# A nanobody at the surface of a DUF4279 domain

The starting design is a nanobody that lies against its target, a DUF4279 domain-containing protein from the Bacteroidota/Chlorobiota group, using all three CDR loops and part of its framework. The structures and binding effects described here are computed and would need experimental confirmation.

Target: MKYYRLHIDSKNSFEIYSKITKILGVKPTEFESKNNLTALYSLWTYCVDEEDEAPYYDFINNFLDIIEPKFAELKTIGIKKKHITFWMNYEYDQQCGMEFHPKEMKRLGKSGIVMCIDCWQKGTVIEL

Starting design: QVQLVETGGGLVQPGGSLRLSCTASGFIFGDSRDNWVRQAPGKGLEWLSGIPTYVGRTSYADSVKGRFTISRDNAKNTLYLQMNSLQPDDTAVYFCARRVQLLESGRYYRRHYWGQGTQVTVSS

Computed backbone of the complex, before any changes:
């Protein structure tokens, strides 16, 4: 099971959270918590889940297509590249296979955006 | 101050049911994945189930698939484990655990948080 997250630090501000949505023209995936409204607006998140038998999802190019044309606008509201992270999350059974094409890796490198990978075997427990 | 608190443990007869709750508080919220884990007397930790805090798929250990159901109430910041068809081998301390993906000062961190646990005893 793979899933991908575009994270943008929205600085605990509904105003900034709303402006990110408006600038990008992409609806974030909502987290509903009436008990912690500040936590709701701490992270602007766009979520993509990959089906088990589907072709791989090119999250690097797809996420850069969303944000790269908008870097200058994001900067006007205090959102810099250091506030943006791409996540690949991979829960695997026996093998964790990944593939990255040279063109997408070059584009990512030029963007200055951090990519993080969380890859774990199903059933693994991290002890305290 | 970050905290996870489990409730709903107790004594139940074989074949019975229990619903465990885990309430989270004090988090500066990042994207997270919540899990139920148990430890039987004299044994290691056993992962049971996981659920993301956003839209996403749940997963289960084979030992509990079809008997246990993980769910969340995001409005209450509460994780649940519905346990059905309980057997003596299900006797354990049950923990909730949260893996949080944090962005702090432009740096990315992973944090793991654990509750204190709740005892479940399945006995006639």

Numbering runs sequentially along each chain, not by an antibody scheme. In CDR1, binder Asp31 pairs with target Arg5, while binder Arg33 pairs with target Glu91 and rests on Trp120. CDR2 reaches the target's N-terminus and acidic loop around Asp52, and CDR3 covers target Trp87 and Asp118. The framework cradles the target's tail around Val125.

Each mutant is made from, and compared with, the working design, meaning the best so far.

## The loops around target Trp87 and Asp118

The first mutant, R99I with Q101L, is predicted to boost binding. Binder position 99 gives up its salt bridge to target Asp118, and binder Arg33 switches to that partner from Glu91. Binder Leu101 lies against target Trp87 and Asp118 without glutamine's hydrogen bonds. The reshuffled charges or the more hydrophobic packing could be responsible. Both edits are kept.

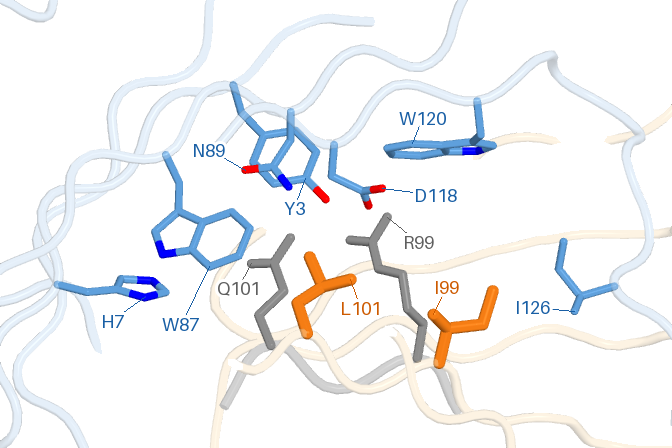
R99I and Q101L near target Trp87, Asp118 and Trp120, with old side chains gray, new ones orange and target residues blue. Each close-up shows one of several predicted models, with close polar atoms joined by dashes; the discussion ignores those that don't recur across predictions.

With D31E and Y108L, predicted affinity is about the same. The longer binder Glu31 still pairs with target Arg5 and adds hydrogen bonds to His7 and Asn89, but binder Leu108 lacks tyrosine's hydrogen bond to target Asp118. Gain and loss may cancel, and neither edit is kept.

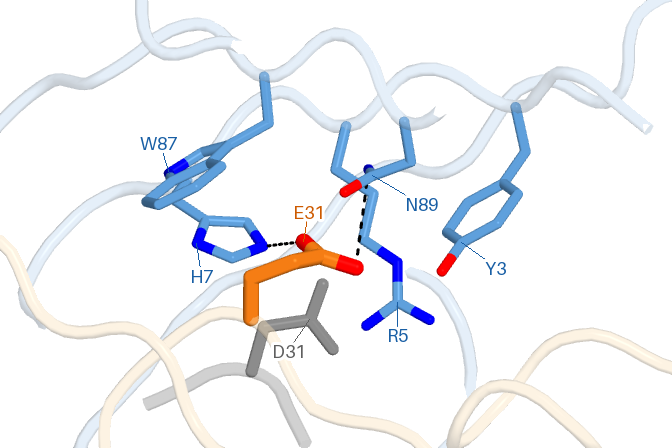
D31E beside target Arg5, His7 and Asn89.

R33Y with R110G is computed to be strongly unfavorable. Both binder arginines form salt bridges with target Asp118 in the working design. The mutant cannot be placed reliably, so its contacts are unknown, but removing these partners of an interface carboxylate is a plausible cause.

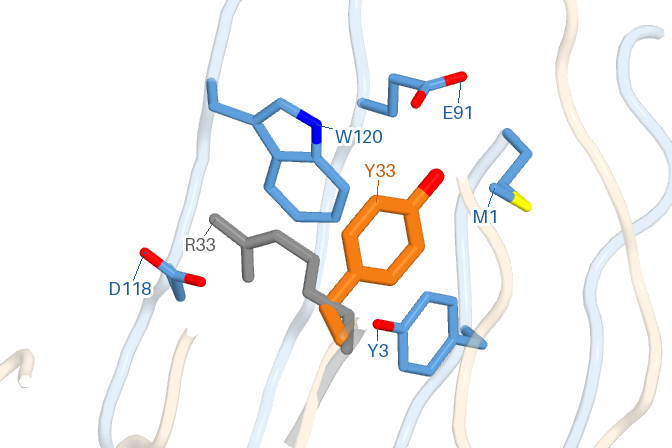
R33Y overlaid on the working design's pose, near target Glu91, Asp118 and Trp120.

## The target's first strand and its neighbors

D31N with T53Q leaves predicted affinity essentially unchanged, and the working design stays. Binder Asn31 trades the salt bridge with target Arg5 for hydrogen bonds to Arg5 and Asn89. Binder Gln53 repeats threonine's contacts, touching target Phe31 and bonding to Arg5 through its own backbone, which needs no particular side chain.

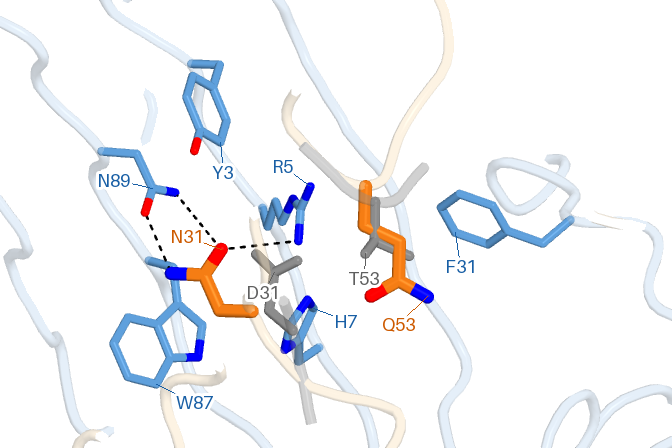
D31N and T53Q with target Arg5, Phe31 and Asn89.

P52L with R57K is predicted to diminish binding. Binder Leu52 spreads from target Tyr3 onto Met1 and Trp120. Binder Lys57 pairs with target Asp49 and Glu51, whereas arginine reaches Asp52 and the Glu50 backbone. Nearby, binder Ser59 and Tyr60 lose their hydrogen bonds to the target, suggesting that the new contacts displace CDR2.

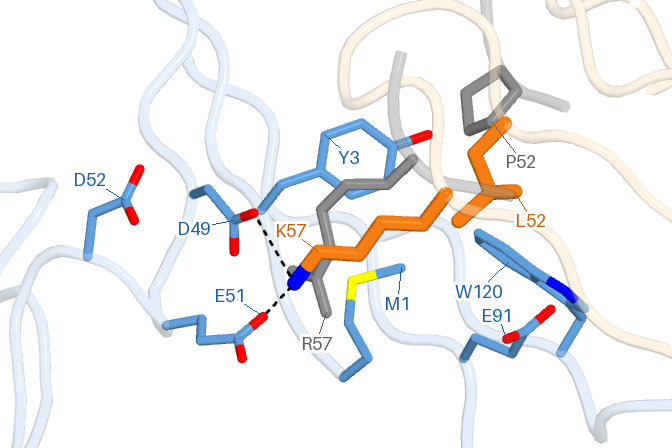
P52L and R57K among target Tyr3, Asp49, Glu51 and Asp52.

For D31N with L102Y, predicted affinity is higher. Binder Asn31 again bonds to target Arg5 and Asn89 and touches Trp87, and now the backbone of binder Ser32 also bonds to Arg5. Binder Tyr102, like leucine, only grazes target Trp87. Since D31N brings no gain alongside T53Q, the credit belongs to the pair, although direct contacts do not explain tyrosine's part. Both join the working design.

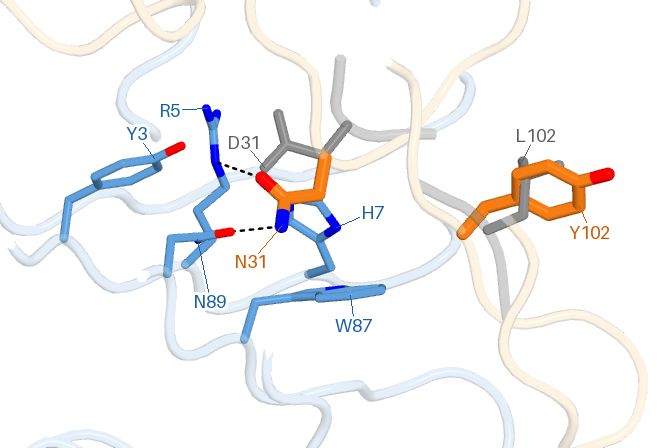
D31N and L102Y near target Arg5, Trp87 and Asn89.

## Target Trp120, the acidic loop and the CDR3 edge

R57D with Y108F gives much lower predicted affinity, and no dependable pose emerges. In the working design, binder Arg57 pairs with target Asp49 and Glu51, so an aspartate there would probably be repelled. The other edit removes only a hydroxyl from the binder ring lying on target Trp87.

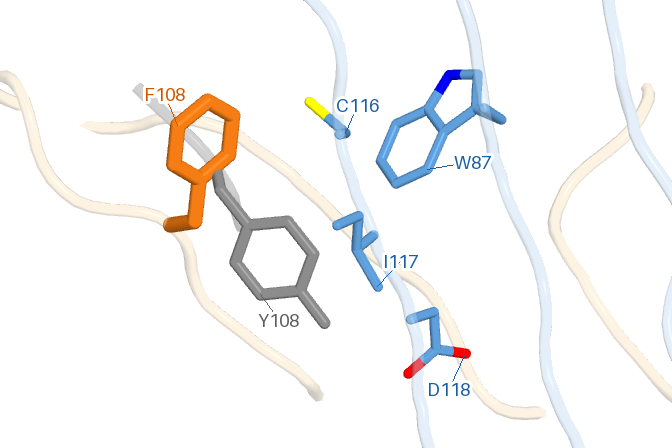
Y108F overlaid on the working design's pose, beside target Trp87 and Asp118.

Combining R33N and P52F is predicted to diminish binding sharply, and again the placement is uncertain. Asparagine cannot reproduce the salt bridge from binder Arg33 to target Asp118, and phenylalanine may crowd the spot where binder Pro52 meets target Met1 and Tyr3.

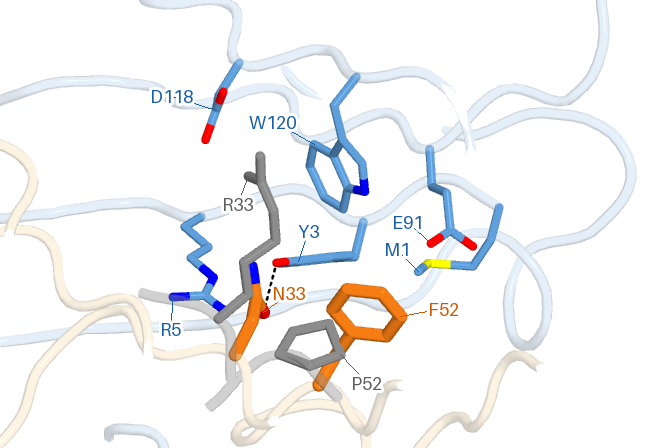
R33N and P52F with target Tyr3, Asp118 and Trp120.

The mutant carrying N31G and R57H is computed to be unfavorable. Without a side chain, binder Gly31 loses the hydrogen bonds to target Arg5 and Asn89. Binder His57 still reaches target Asp49 and Glu51, but hydrogen bonds replace salt bridges, as expected for a mostly neutral ring. Either loss could matter.

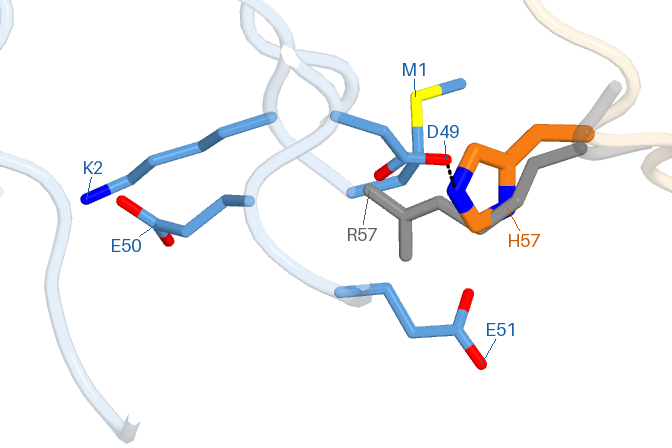
R57H facing target Met1, Asp49 and Glu51.

Predicted affinity is far lower with R33Y and P52A. Binder Ala52 preserves proline's contacts. Binder Tyr33 stays on target Trp120 and bonds to Glu91, but loses the salt bridge to Asp118. Binder Arg110 picks up that carboxylate without rescuing the mutant, which suggests that the position of the positive charge matters.

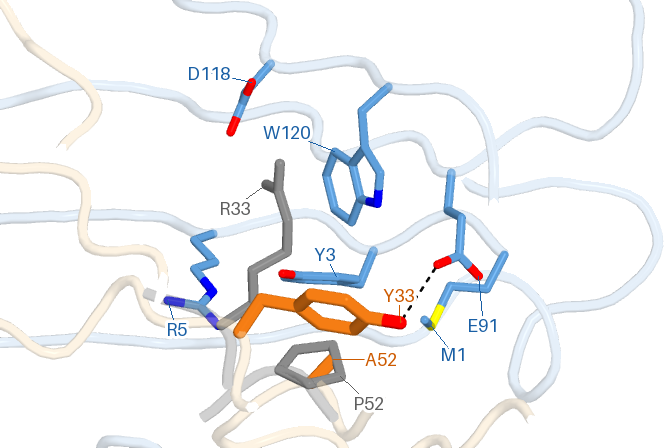
R33Y and P52A near target Tyr3, Glu91, Asp118 and Trp120.

L103I with Y108F is computed to be roughly neutral and is not adopted. Binder position 103 shifts from target Val114 to Cys116, while binder Phe108 remains on target Trp87. The hydroxyl seems dispensable here, pointing to R57D as the likelier problem in the earlier pairing with Y108F.

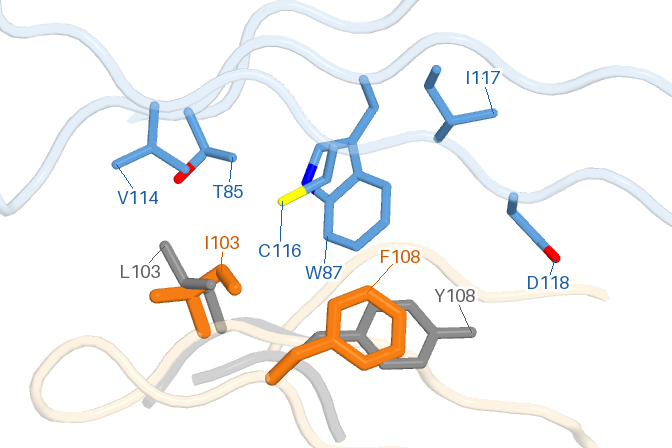
L103I and Y108F beside target Trp87, Val114 and Cys116.

G30Q with R33Y is predicted to diminish binding greatly. Binder Gly30 only brushes the target, and glutamine finds no lasting partner. Binder Tyr33 bonds to target Tyr3 and Asn89 instead of pairing with Asp118, while binder Asn31 loses its own bond to Asn89. Aromatic packing and hydrogen bonds again appear to be poor substitutes for arginine.

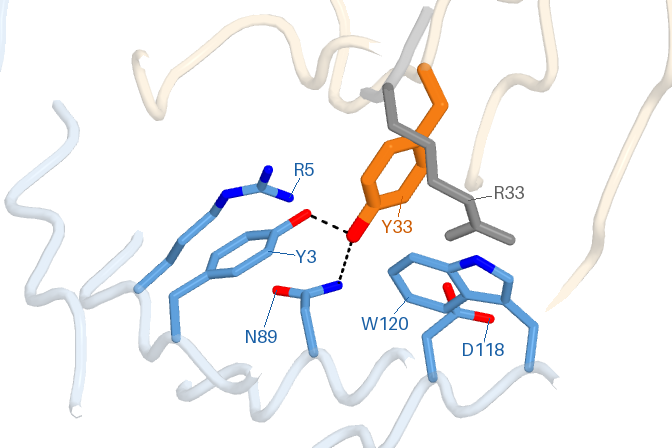
R33Y among target Tyr3, Asn89, Asp118 and Trp120.

## The CDR2 rim and the polar center

V55R with S59V is computed to be unfavorable. Binder Arg55 turns a packing contact with target Asp49 into a salt bridge, but binder Val59 cannot make serine's hydrogen bond to target Glu91. Leaving that carboxylate beside a nonpolar group may cost more than the new charge pair returns.

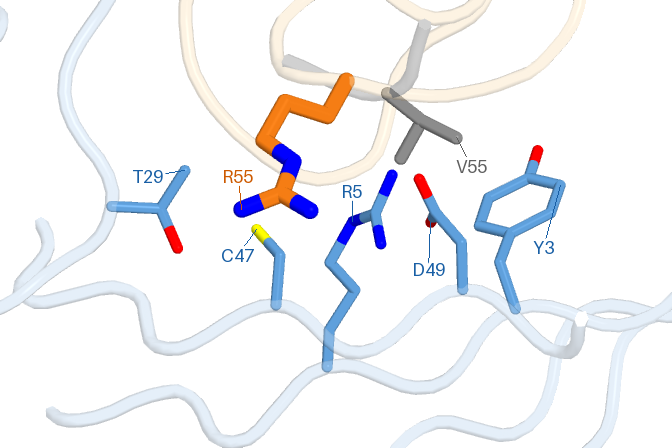
V55R near target Arg5, Thr29 and Asp49.

T58A with L101S is computed to be favorable. Binder position 58 has little target contact before or after. Binder Ser101 still touches target Trp87 and now hydrogen-bonds to Asp118, as does binder Asn31. A small hydroxyl plausibly suits this carboxylate better than leucine does, although T58A may contribute indirectly. Both edits carry forward.

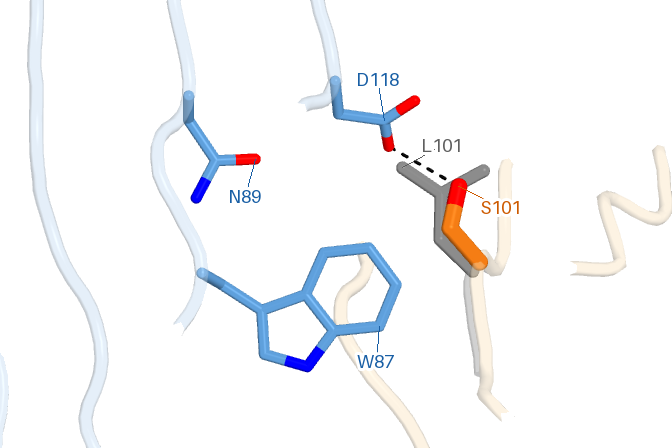
L101S beside target Trp87, Asn89 and Asp118.

With N31M and V55K, predicted affinity is lower. Binder Met31 lies against target Tyr3, Arg5 and Trp87 but forfeits asparagine's hydrogen bonds to Arg5, Asn89 and Asp118. Binder position 55 moves its backbone hydrogen bond from target Glu30 to Arg5. The lost polar network is a likely cause, though lysine may share the blame.

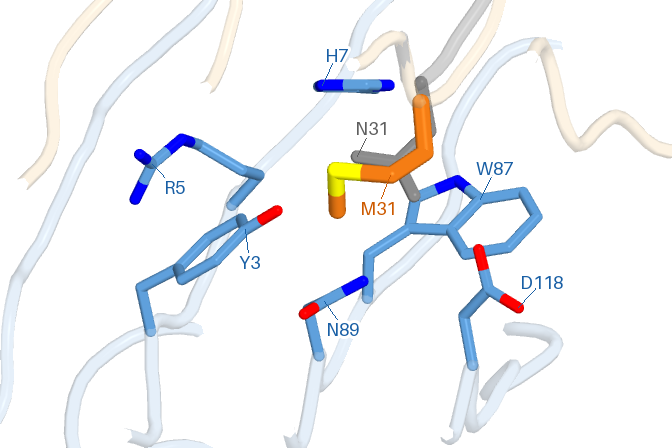
N31M among target Arg5, Trp87, Asn89 and Asp118.

P52Y with Y102V is predicted to diminish binding. Binder Tyr52 adds contact with target Met1 and Trp120 and a hydrogen bond to Glu91, while binder position 102 stays marginal. Elsewhere, contacts with target Asp9, Thr29 and Glu30 are lost, so the larger ring may unsettle the overall fit.

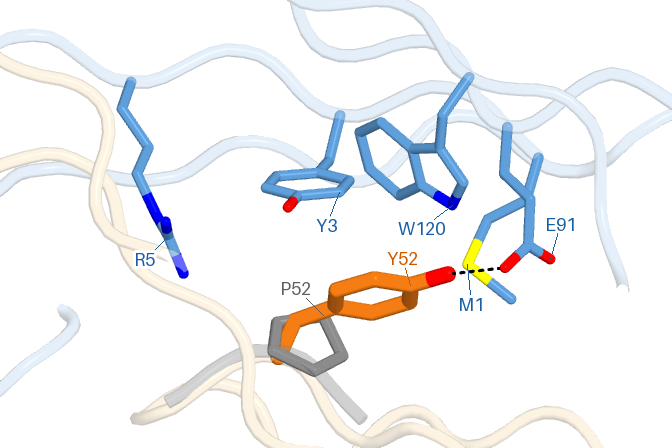
P52Y with target Met1, Tyr3, Glu91 and Trp120.

Predicted affinity hardly moves with I28L and Y54L, so neither is kept. Binder position 28 remains peripheral. Binder Leu54 retains target Thr45 and exchanges Glu30 for Phe31 and Cys47, suggesting that this patch accepts aliphatic as well as aromatic packing.

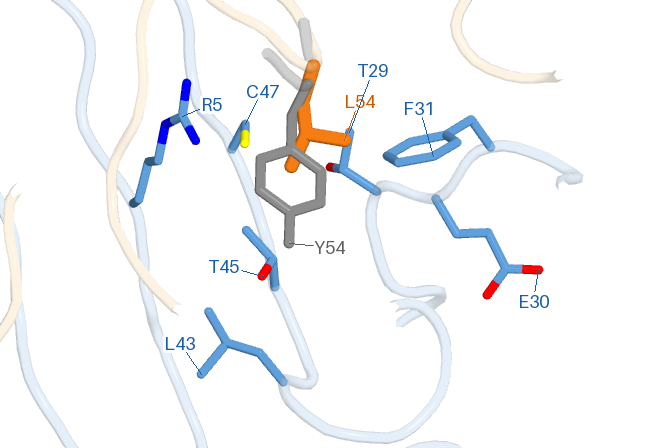
Y54L near target Glu30, Phe31, Thr45 and Cys47.

I28V with S59R is computed to make little difference, leaving the working design in place. Binder Val28 loses an already faint contact. Binder Arg59 replaces serine's hydrogen bond to target Glu91 with a salt bridge but also approaches target Lys122, whose positive charge may offset the benefit.

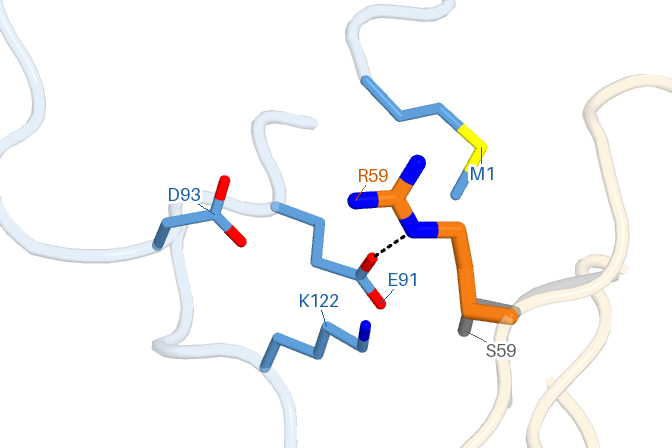
S59R beside target Met1, Glu91 and Lys122.

## The whole interface

The best design overall carries D31N, T58A, R99I, Q101S and L102Y. Its predicted affinity is far higher than that of the starting design, and its interface is modelled with confidence.

Final design: QVQLVETGGGLVQPGGSLRLSCTASGFIFGNSRDNWVRQAPGKGLEWLSGIPTYVGRASYADSVKGRFTISRDNAKNTLYLQMNSLQPDDTAVYFCARIVSYLESGRYYRRHYWGQGTQVTVSS

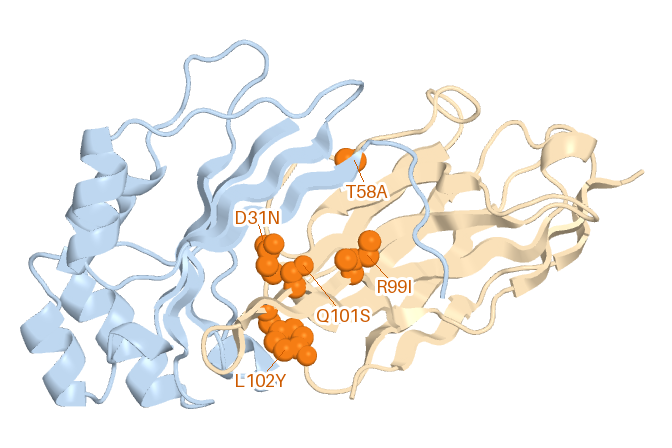
The final complex, with the target pale blue, the binder pale orange and side chains that differ from the start as orange spheres.

The predictions favor a binder that satisfies the polar center around target Asp118. Binder Arg33 appears most important, pairing with that carboxylate while lying on target Trp120: every mutant replacing it fares far worse, although each carries a second edit. Nearby, hydrogen-bonding side chains are favored, with binder Asn31 linking target Arg5, Asn89 and Asp118, and binder Ser101 also serving Asp118.

In the binder's CDR2, the favored arrangement is Arg57 toward the acidic loop, compact Pro52 against target Tyr3, and a polar partner for target Glu91 at position 59. Binder positions 54, 103 and 108 supply packing and seem to tolerate other hydrophobic side chains. Binder Val37, Leu45, Trp47 and Trp114 hold the target's tail, but no mutant tests them.

The changes to avoid in the binder, all inferred from paired edits, are losing the arginine at 33 or 57, removing the polar group at 31 or 59, adding bulk at 52, and putting a long positive side chain at 55. Across these predictions, extra contacts seldom make up for disturbing the polar network already in place.